The target is redox-active disulfide protein 2.

Target sequence: MEIKVLGPGCANCEKMAEMAKKAVKELGIEAKIEKVSDIQEIMKYTMSTPGLVVNGRLKHSGKPLPSPEKVKELIKSEM

Starting nanobody, numbered sequentially along the chain: QVQLVESGGGSVQAGGSLRLSCVASGDIRSISDMGWFRQAPGKEREGVAALDVDDGEPYYADSVKGRFTVSLDNAKNTVYLQMNSLKPEDTALYYCAAALRNTPDEGDVGGLAYWGQGTQVTVSA

The two are predicted to dock like this:
């Protein structure tokens, strides 16, 4: 499973990455979590950060951030 | 549904300026960000500039930073791209795009939702 957290390095982007890391651990799956800060790469998916991409599919974009439970649900939906 | 209409393209010589406009219509309250992409012939489309419609926070590709300015007129639902110090390598078809707001309790959010038809910018040496 591949997870990308899209954002230019803001606090919300870091929080999204931590929620994703926790969700992966709780689900007991192996996933690569990559933080993507290059604006041109981000804009391939969305103009609203933070973004969450799971297996190439945009699952969340912008504010407000999803709850940790919602992040886990979004990741689980791609299992 | 959202419709986006670009205007303001044209031909200029290097060092010149142009201002592009993109008017949004339809379900505009669902838009979270508006921005500009460009595609030169034989190249992949690339992001140029965008802004968050709520706080006006702009962001730019490194290649245009300092030369291009994105701005929003909320009263007209119009995003602008002011292009200064134009170079021949800025020649491309410029597209307006809009991203939709995410509501975490309404399910999955798709990618970029709406695109304009494009307006041509040509910069001659």
């Amino acid at each position: 499973m591949e997870i990308k957290v899209l954002g230019p390095g803001c606090a919300n982007c870091e929080k999204m990455a931590e929620m994703a890391k926790k969700a992966v651990k709780e689900l007991g799956i192996e996933a690569k979590i990559e933080k993507v800060s290059d604006i041109q790469e981000i804009m391939k998916y969305t103009m609203s950060t933070p973004g969450l991409v799971v297996n190439g599919r945009l699952k969340h974009s912008g504010k407000p951030l999803p709850s940790p439970e919602k992040v886990k649900e979004l990741i689980k939906s791609e299992m | 549904q959202v419709q986006l209409v670009e205007s303001g393209g044209g031909s200029v010589q290097a060092g010149g300026s142009l201002r592009l406009s993109c008017v949004a219509s339809g379900d505009i309250r669902s838009i979270s960000d508006m921005g500009w992409f460009r595609q030169a012939p034989g190249k992949e489309r690339e992001g140029v500039a965008a802004l968050d419609v709520d706080d006006g926070e702009p962001y730019y590709a490194d290649s245009v930073k300092g030369r291009f300015t994105v701005s929003l007129d909320n009263a007209k639902n119009t995003v602008y791209l002011q292009m200064n110090s134009l170079k021949p390598e800025d020649t491309a078809l410029y597209y307006c795009a809009a991203a939709l707001r995410n509501t975490p309790d309404e399910g999955d959010v798709g990618g970029l939702a709406y695109w304009g038809q494009g307006t041509q910018v040509t910069v001659s040496a």

Every structure and outcome here comes from computer prediction, and no binding has been measured.

Q: Relative to the starting design, is a candidate with Y59V in CDR2 and A99Q in CDR3 predicted to bind more tightly or more loosely?

A: More tightly, so it becomes the incumbent, the best design so far and the base for further mutations. A99 only grazes target M47 and S48, whereas Q99 hydrogen-bonds to target T46, S61 and the M47 backbone. V59 keeps the tyrosine's contact with target I39 but gives up M43 and M47. The glutamine's polar reach plausibly outweighs that loss, though neither mutation is tested alone.

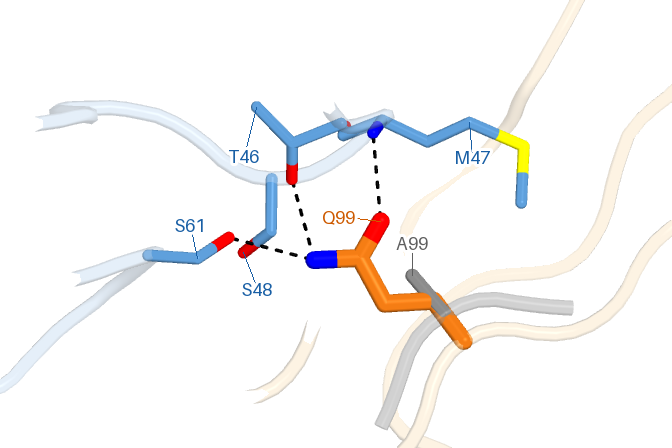
A99Q is shown with target T46, M47, S48 and S61, with the old side chain gray, the new one orange and target residues blue. In every panel, a dashed line is a polar contact in that particular model; the text follows the consensus of the predictions, so the two can differ.

Q: With G35R in CDR1 and Q99N in CDR3, is the candidate predicted to be a worse binder than the incumbent?

A: Yes, far worse, and the incumbent stays. No reliable complex emerges. G35 lies just beside target M47, where arginine may not fit, and asparagine may be too short to make the hydrogen bonds of Q99.

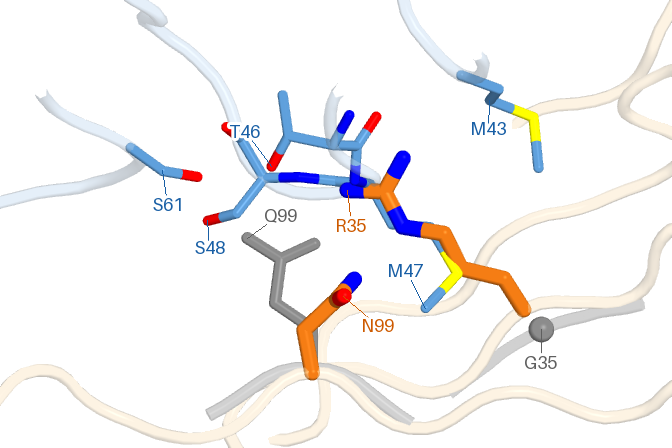
Q99N and G35R are laid onto the earlier pose, beside target M43, T46, M47, S48 and S61.

Q: What is the predicted impact of G35K in CDR1 and A98P in CDR3 on binding strength?

A: It decreases, so neither is kept. K35 hydrogen-bonds to the target M47 backbone, while P98 loses alanine's faint contact with that residue. The binder shifts, and its D33 and D52 form salt bridges with target K63, but D33 leaves target M47 and S48. The new charge pairs apparently cannot make up for the disturbed fit.

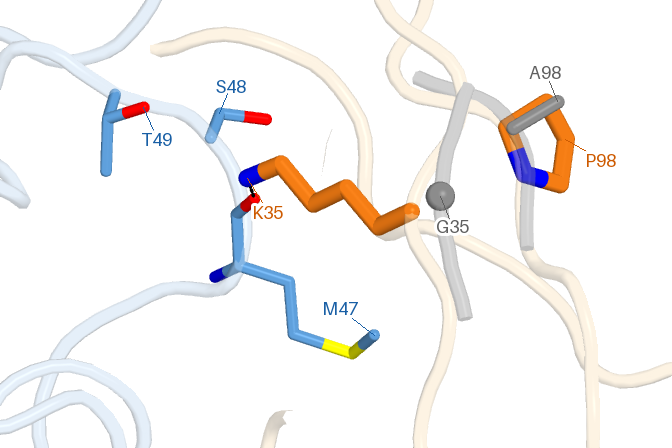
G35K and A98P appear with target M47, S48 and T49, with the old binder laid onto the new pose.

Q: Is a candidate with V109G and L112F, both in CDR3, expected to bind more tightly or more loosely than the incumbent?

A: More loosely, and it is dropped. Glycine gives up most of valine's packing against target L58 and K59. F112 keeps leucine's contacts with target Y45, T46 and M47 and adds M43, but binder framework residues E46 and A61 lose hold of target Q40. The larger ring may nudge the framework away.

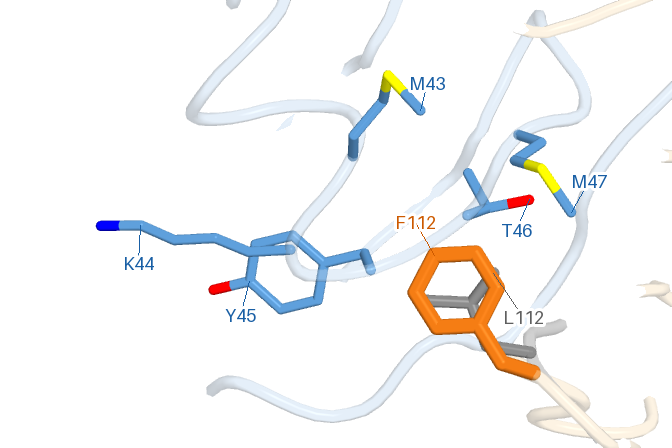
L112F is shown with target M43, K44, Y45, T46 and M47.

Q: Do D33Y in CDR1 and N102S in CDR3 make for a worse predicted binder than the incumbent?

A: Yes, much worse, and both are discarded. The model cannot place the binder with confidence. In the incumbent, D33 rests against target M47 and hydrogen-bonds to S48, while N102 hydrogen-bonds to target H60. A bulky tyrosine and a shorter serine could each disrupt these bonds.

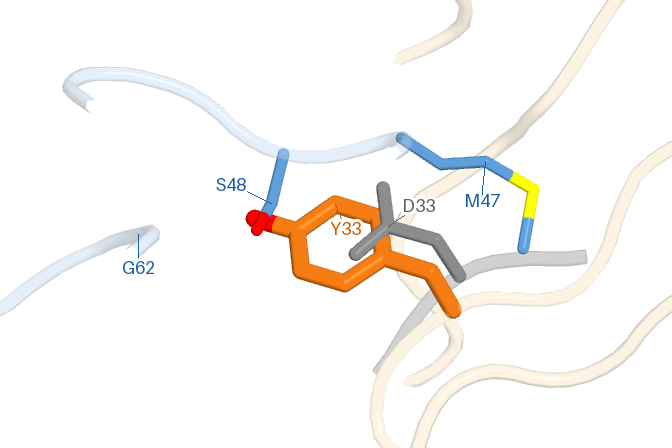
D33Y is shown with target M47, S48 and G62.

Q: How do D33L in CDR1 and L112Q in CDR3 affect computed binding strength?

A: It falls sharply, with no dependable binding arrangement, so the incumbent stands. Leucine's side chain cannot replace the hydrogen bond from D33 to target S48. Glutamine, meanwhile, puts a polar group where L112 nestles against target Y45, T46 and M47. Both mutations plausibly mismatch their surroundings.

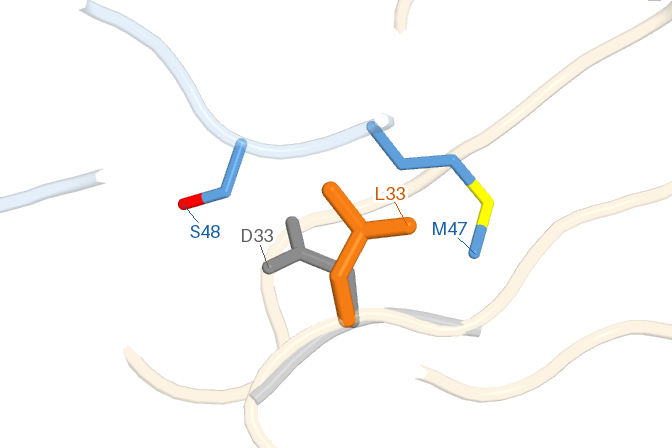
D33L is laid onto the earlier pose, next to target M47 and S48.

Q: Relative to the incumbent, do Q99W and G111F in CDR3 give a tighter or looser predicted binder?

A: Far looser, and neither is carried forward. The docking becomes uncertain. Tryptophan removes the amide that bonds to target T46, M47 and S61, and phenylalanine adds a ring where G111 skims target Y45 and L58. There may be too little room for such large groups.

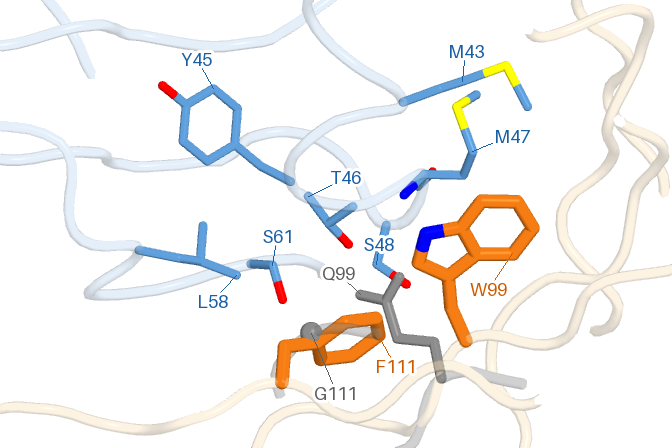
Q99W and G111F are shown with target M43, Y45, T46, M47, S48, L58 and S61.

Q: Is the candidate with G35R in CDR1 and A97V in CDR3 modelled as a worse binder than the incumbent?

A: Yes, by a wide margin, and it is set aside. No trustworthy complex forms. G35 and A97 both lightly touch target M47, so their small size may leave room for the methionine. Both G35R candidates fare badly, which casts suspicion on arginine without clearing valine.

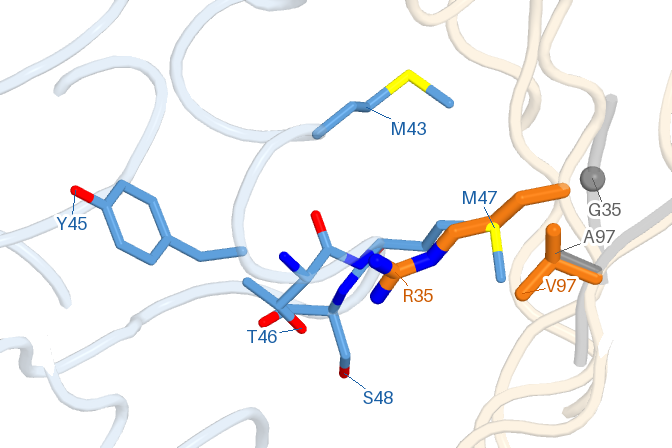
G35R and A97V are laid onto the earlier pose, beside target M43, Y45, T46, M47 and S48.

Q: What happens to predicted binding strength with D33L in CDR1 and L112F in CDR3?

A: It drops steeply, and the incumbent remains. The binder finds no convincing position. Both sites normally contact target M47. Because L112F still docks when paired with V109G, the likelier cause is D33L, which removes a polar group beside target S48.

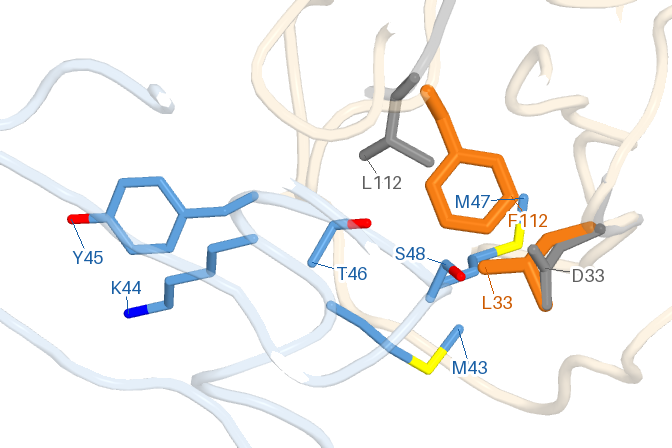
L112F and D33L are laid onto the earlier pose, with target M43, K44, Y45, T46, M47 and S48.

Q: Is a candidate with G35P in CDR1 and G111K in CDR3 predicted to be tighter or looser than the incumbent?

A: Much looser, so both glycines stay. The predicted placement is unreliable. Proline restricts the backbone near target M47, and lysine brings length and charge near target Y45 and L58. The glycines make little contact, so their value may lie in compactness or flexibility.

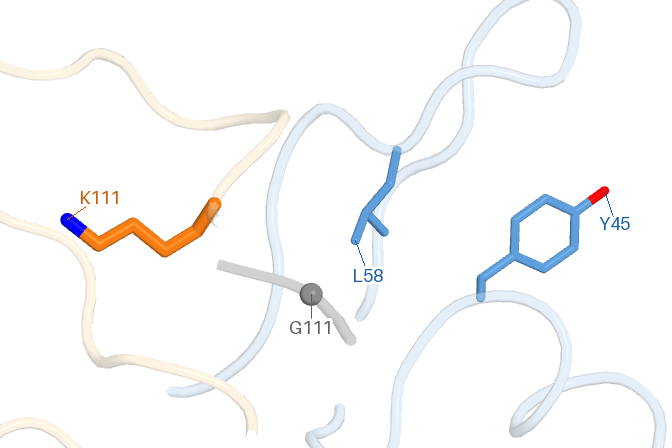
G111K is laid onto the earlier pose, near target Y45 and L58.

Q: After Q99V and L112F in CDR3, is the binder expected to be worse than the incumbent?

A: Yes, far worse, and the pair is rejected. No credible docking results. Valine's side chain cannot form the hydrogen bonds that Q99 makes around target T46, and F112 adds bulk against the same stretch. Losing the glutamine probably matters more, since F112 can dock when Q99 and D33 are both present.

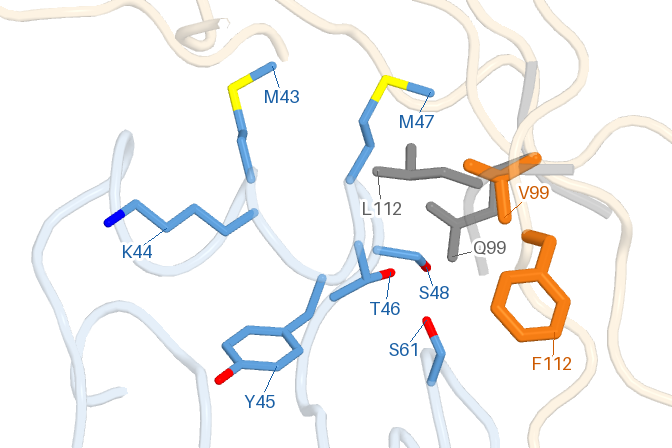
Q99V and L112F are laid onto the earlier pose, with target M43, K44, Y45, T46, M47, S48 and S61.

Q: What is the computed effect of T103A and P104V in CDR3 on binding strength?

A: It increases, and this candidate is the new incumbent. Neither old residue holds a steady contact. Now A103 brushes target L58 and S61, and V104 sits against target K59 and H60. The pose shifts, and binder D105 and V109 form backbone-to-backbone hydrogen bonds with target L58 and K44, respectively. Removing the rigid proline may let the loop settle along the target's strand.

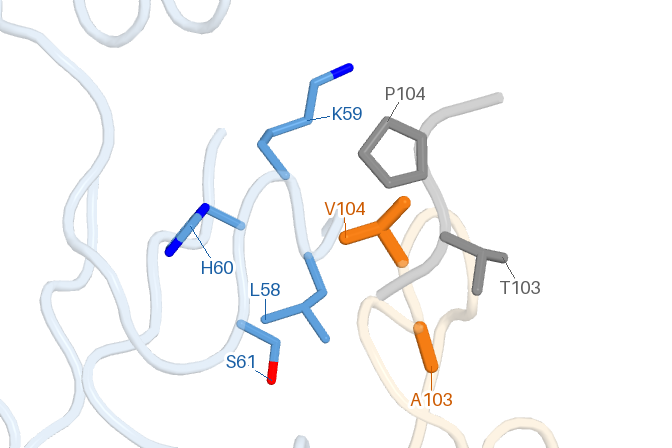
P104V and T103A appear with target L58, K59, H60 and S61, with the old binder laid onto the new pose.

Q: Compared with this incumbent, do V104A and D108Y in CDR3 tighten or loosen predicted binding?

A: They loosen it, and neither is retained. A104 loses valine's hold on target K59 and H60. Y108 lies against target L58, H60 and S61, whereas aspartate only skirts K44 and Y45. The binder moves, breaking the backbone bonds to target L58 and K44, which seem more valuable than the added aromatic contact.

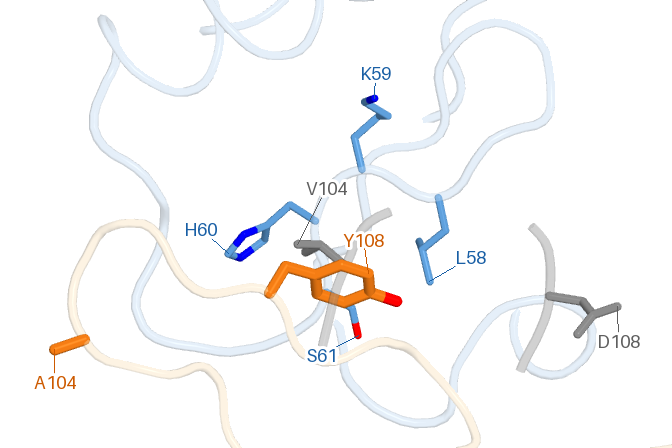
D108Y and V104A appear with target L58, K59, H60 and S61, with the old binder laid onto the new pose.

Q: With D33Q and G35D in CDR1, is predicted binding worse than the incumbent's?

A: Yes, much worse, so the incumbent holds. The model settles on no firm complex. Glutamine is polar but may be too long for the place D33 occupies by target M47 and S48, while D35 puts a charge beside the nonpolar methionine. Either could be responsible.

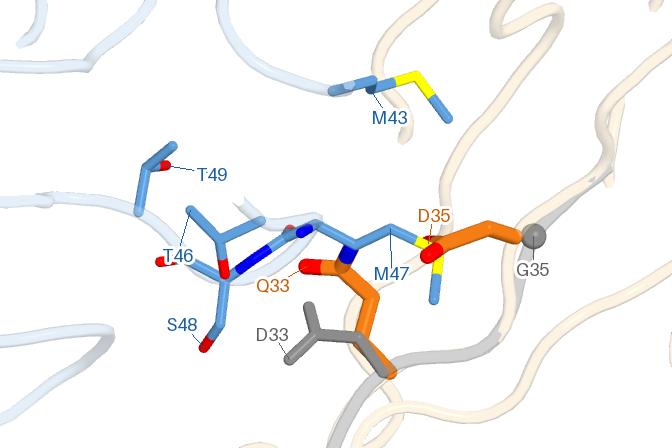
D33Q and G35D are laid onto the earlier pose, with target M43, T46, M47, S48 and T49.

Q: How does modelled binding strength respond to N102G and V109G in CDR3?

A: It rises, and the candidate takes over as incumbent. N102 has no steady contact by now, and G102 just grazes target S61. G109 surrenders valine's contacts with target M43 through T46, including the K44 backbone bond. Elsewhere, the backbone of binder A103 hydrogen-bonds to target S61, D105 meets target R57, and L112 regains target M47. Added flexibility may help the loop reseat. V109G also appears in an earlier, weaker candidate, so its effect may depend on the accompanying residues.

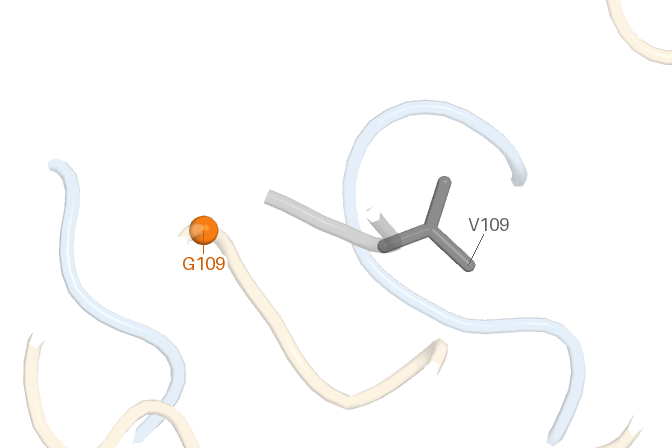
V109G is shown with the old binder laid onto the new pose, and no target residue is close enough to be drawn.

Q: Is a candidate with D33N in CDR1 and L112I in CDR3 predicted to bind more tightly or more loosely than the incumbent?

A: More tightly, and it becomes the incumbent. N33 still lies against target M47 and S48, but its hydrogen bond goes to the M47 backbone instead of S48. Asparagine keeps aspartate's size, sheds its charge and can donate a hydrogen bond, which may suit this uncharged patch. I112 contacts target T46 and M47 just as leucine does, so the contacts do not reveal its contribution.

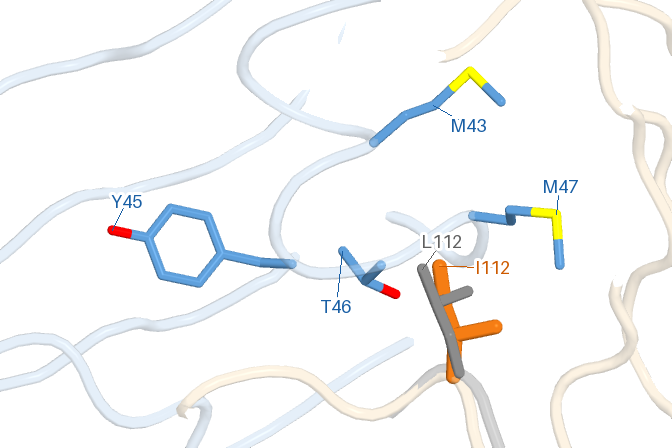
L112I is shown with target M43, Y45, T46 and M47.

Q: Do G109R and G111D in CDR3 leave the binder worse than the incumbent in the prediction?

A: Yes, far worse, and neither is adopted. In the incumbent, G109 and G111 form backbone-to-backbone hydrogen bonds with target L58 and Y45, respectively. R109 bonds to the target G56 backbone instead, and D111 merely brushes target S61. Binder D105 also loses target R57, and I112 loses target T46. These charged side chains seem to prevent the loop's close backbone approach.

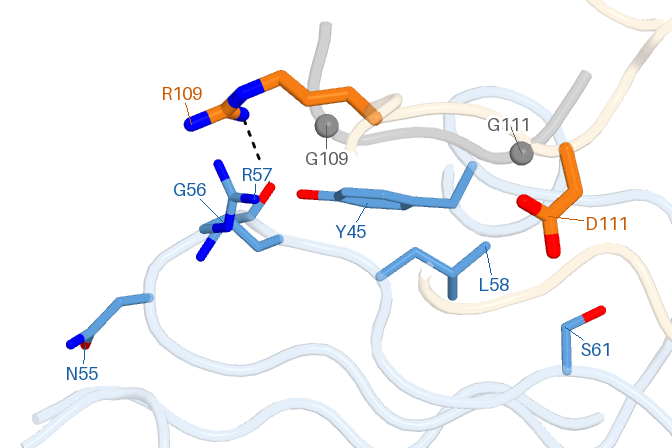
G109R and G111D are shown with target Y45, N55, G56, R57, L58 and S61.

Q: What is the expected impact of Q99Y and G110W in CDR3 on binding strength?

A: It decreases greatly, and the incumbent is unchanged. No well-defined complex is predicted. Tyrosine replaces the amide bonded to target T46 and M47, and tryptophan may crowd the spot where G110 lightly touches target Y45 and L58.

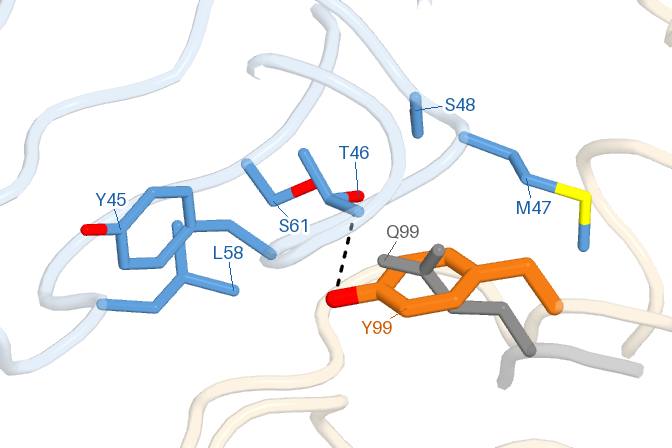
Q99Y is shown with target Y45, T46, M47, S48, L58 and S61.

The best design overall carries D33N, Y59V, A99Q, N102G, T103A, P104V, V109G and L112I. It is predicted to bind far better than the start, with a confidently modelled interface.

Final sequence: QVQLVESGGGSVQAGGSLRLSCVASGDIRSISNMGWFRQAPGKEREGVAALDVDDGEPVYADSVKGRFTVSLDNAKNTVYLQMNSLKPEDTALYYCAAQLRGAVDEGDGGGIAYWGQGTQVTVSA

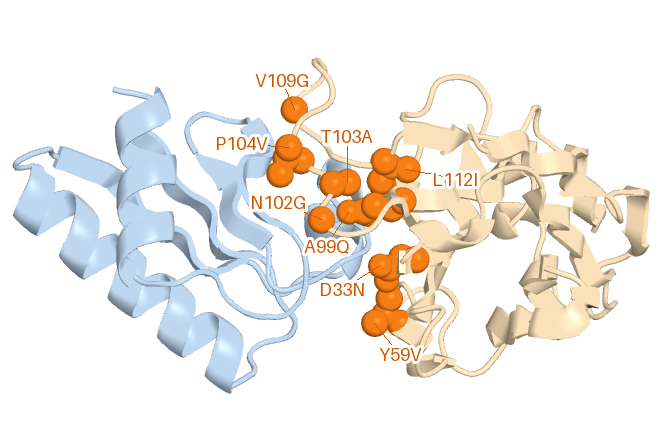
The whole final complex shows the target in pale blue and the binder in pale orange, with side chains that differ from the start as orange spheres.

The predictions favor a binder that surrounds target M47 with nonpolar side chains and well-placed amides. Binder F37, A50 and I112 supply the packing, while N33 and Q99 hydrogen-bond to the M47 backbone and Q99 also to target T46. On the neighboring target helix, binder V59 covers I39, and binder E46, G47 and A61 hold Q40.

They also favor a compact, flexible CDR3 that binds through its backbone: binder A103 to target S61, D105 and G109 to target L58, and G111 to target Y45. Binder V104 adds a modest nonpolar side chain against target K59.

Candidates are predicted to suffer when they replace binder G35 or G111, exchange Q99, put a larger or nonpolar residue at 33, or add aromatic bulk to CDR3. Because every mutation is tested with a partner, these preferences are inferences from combinations.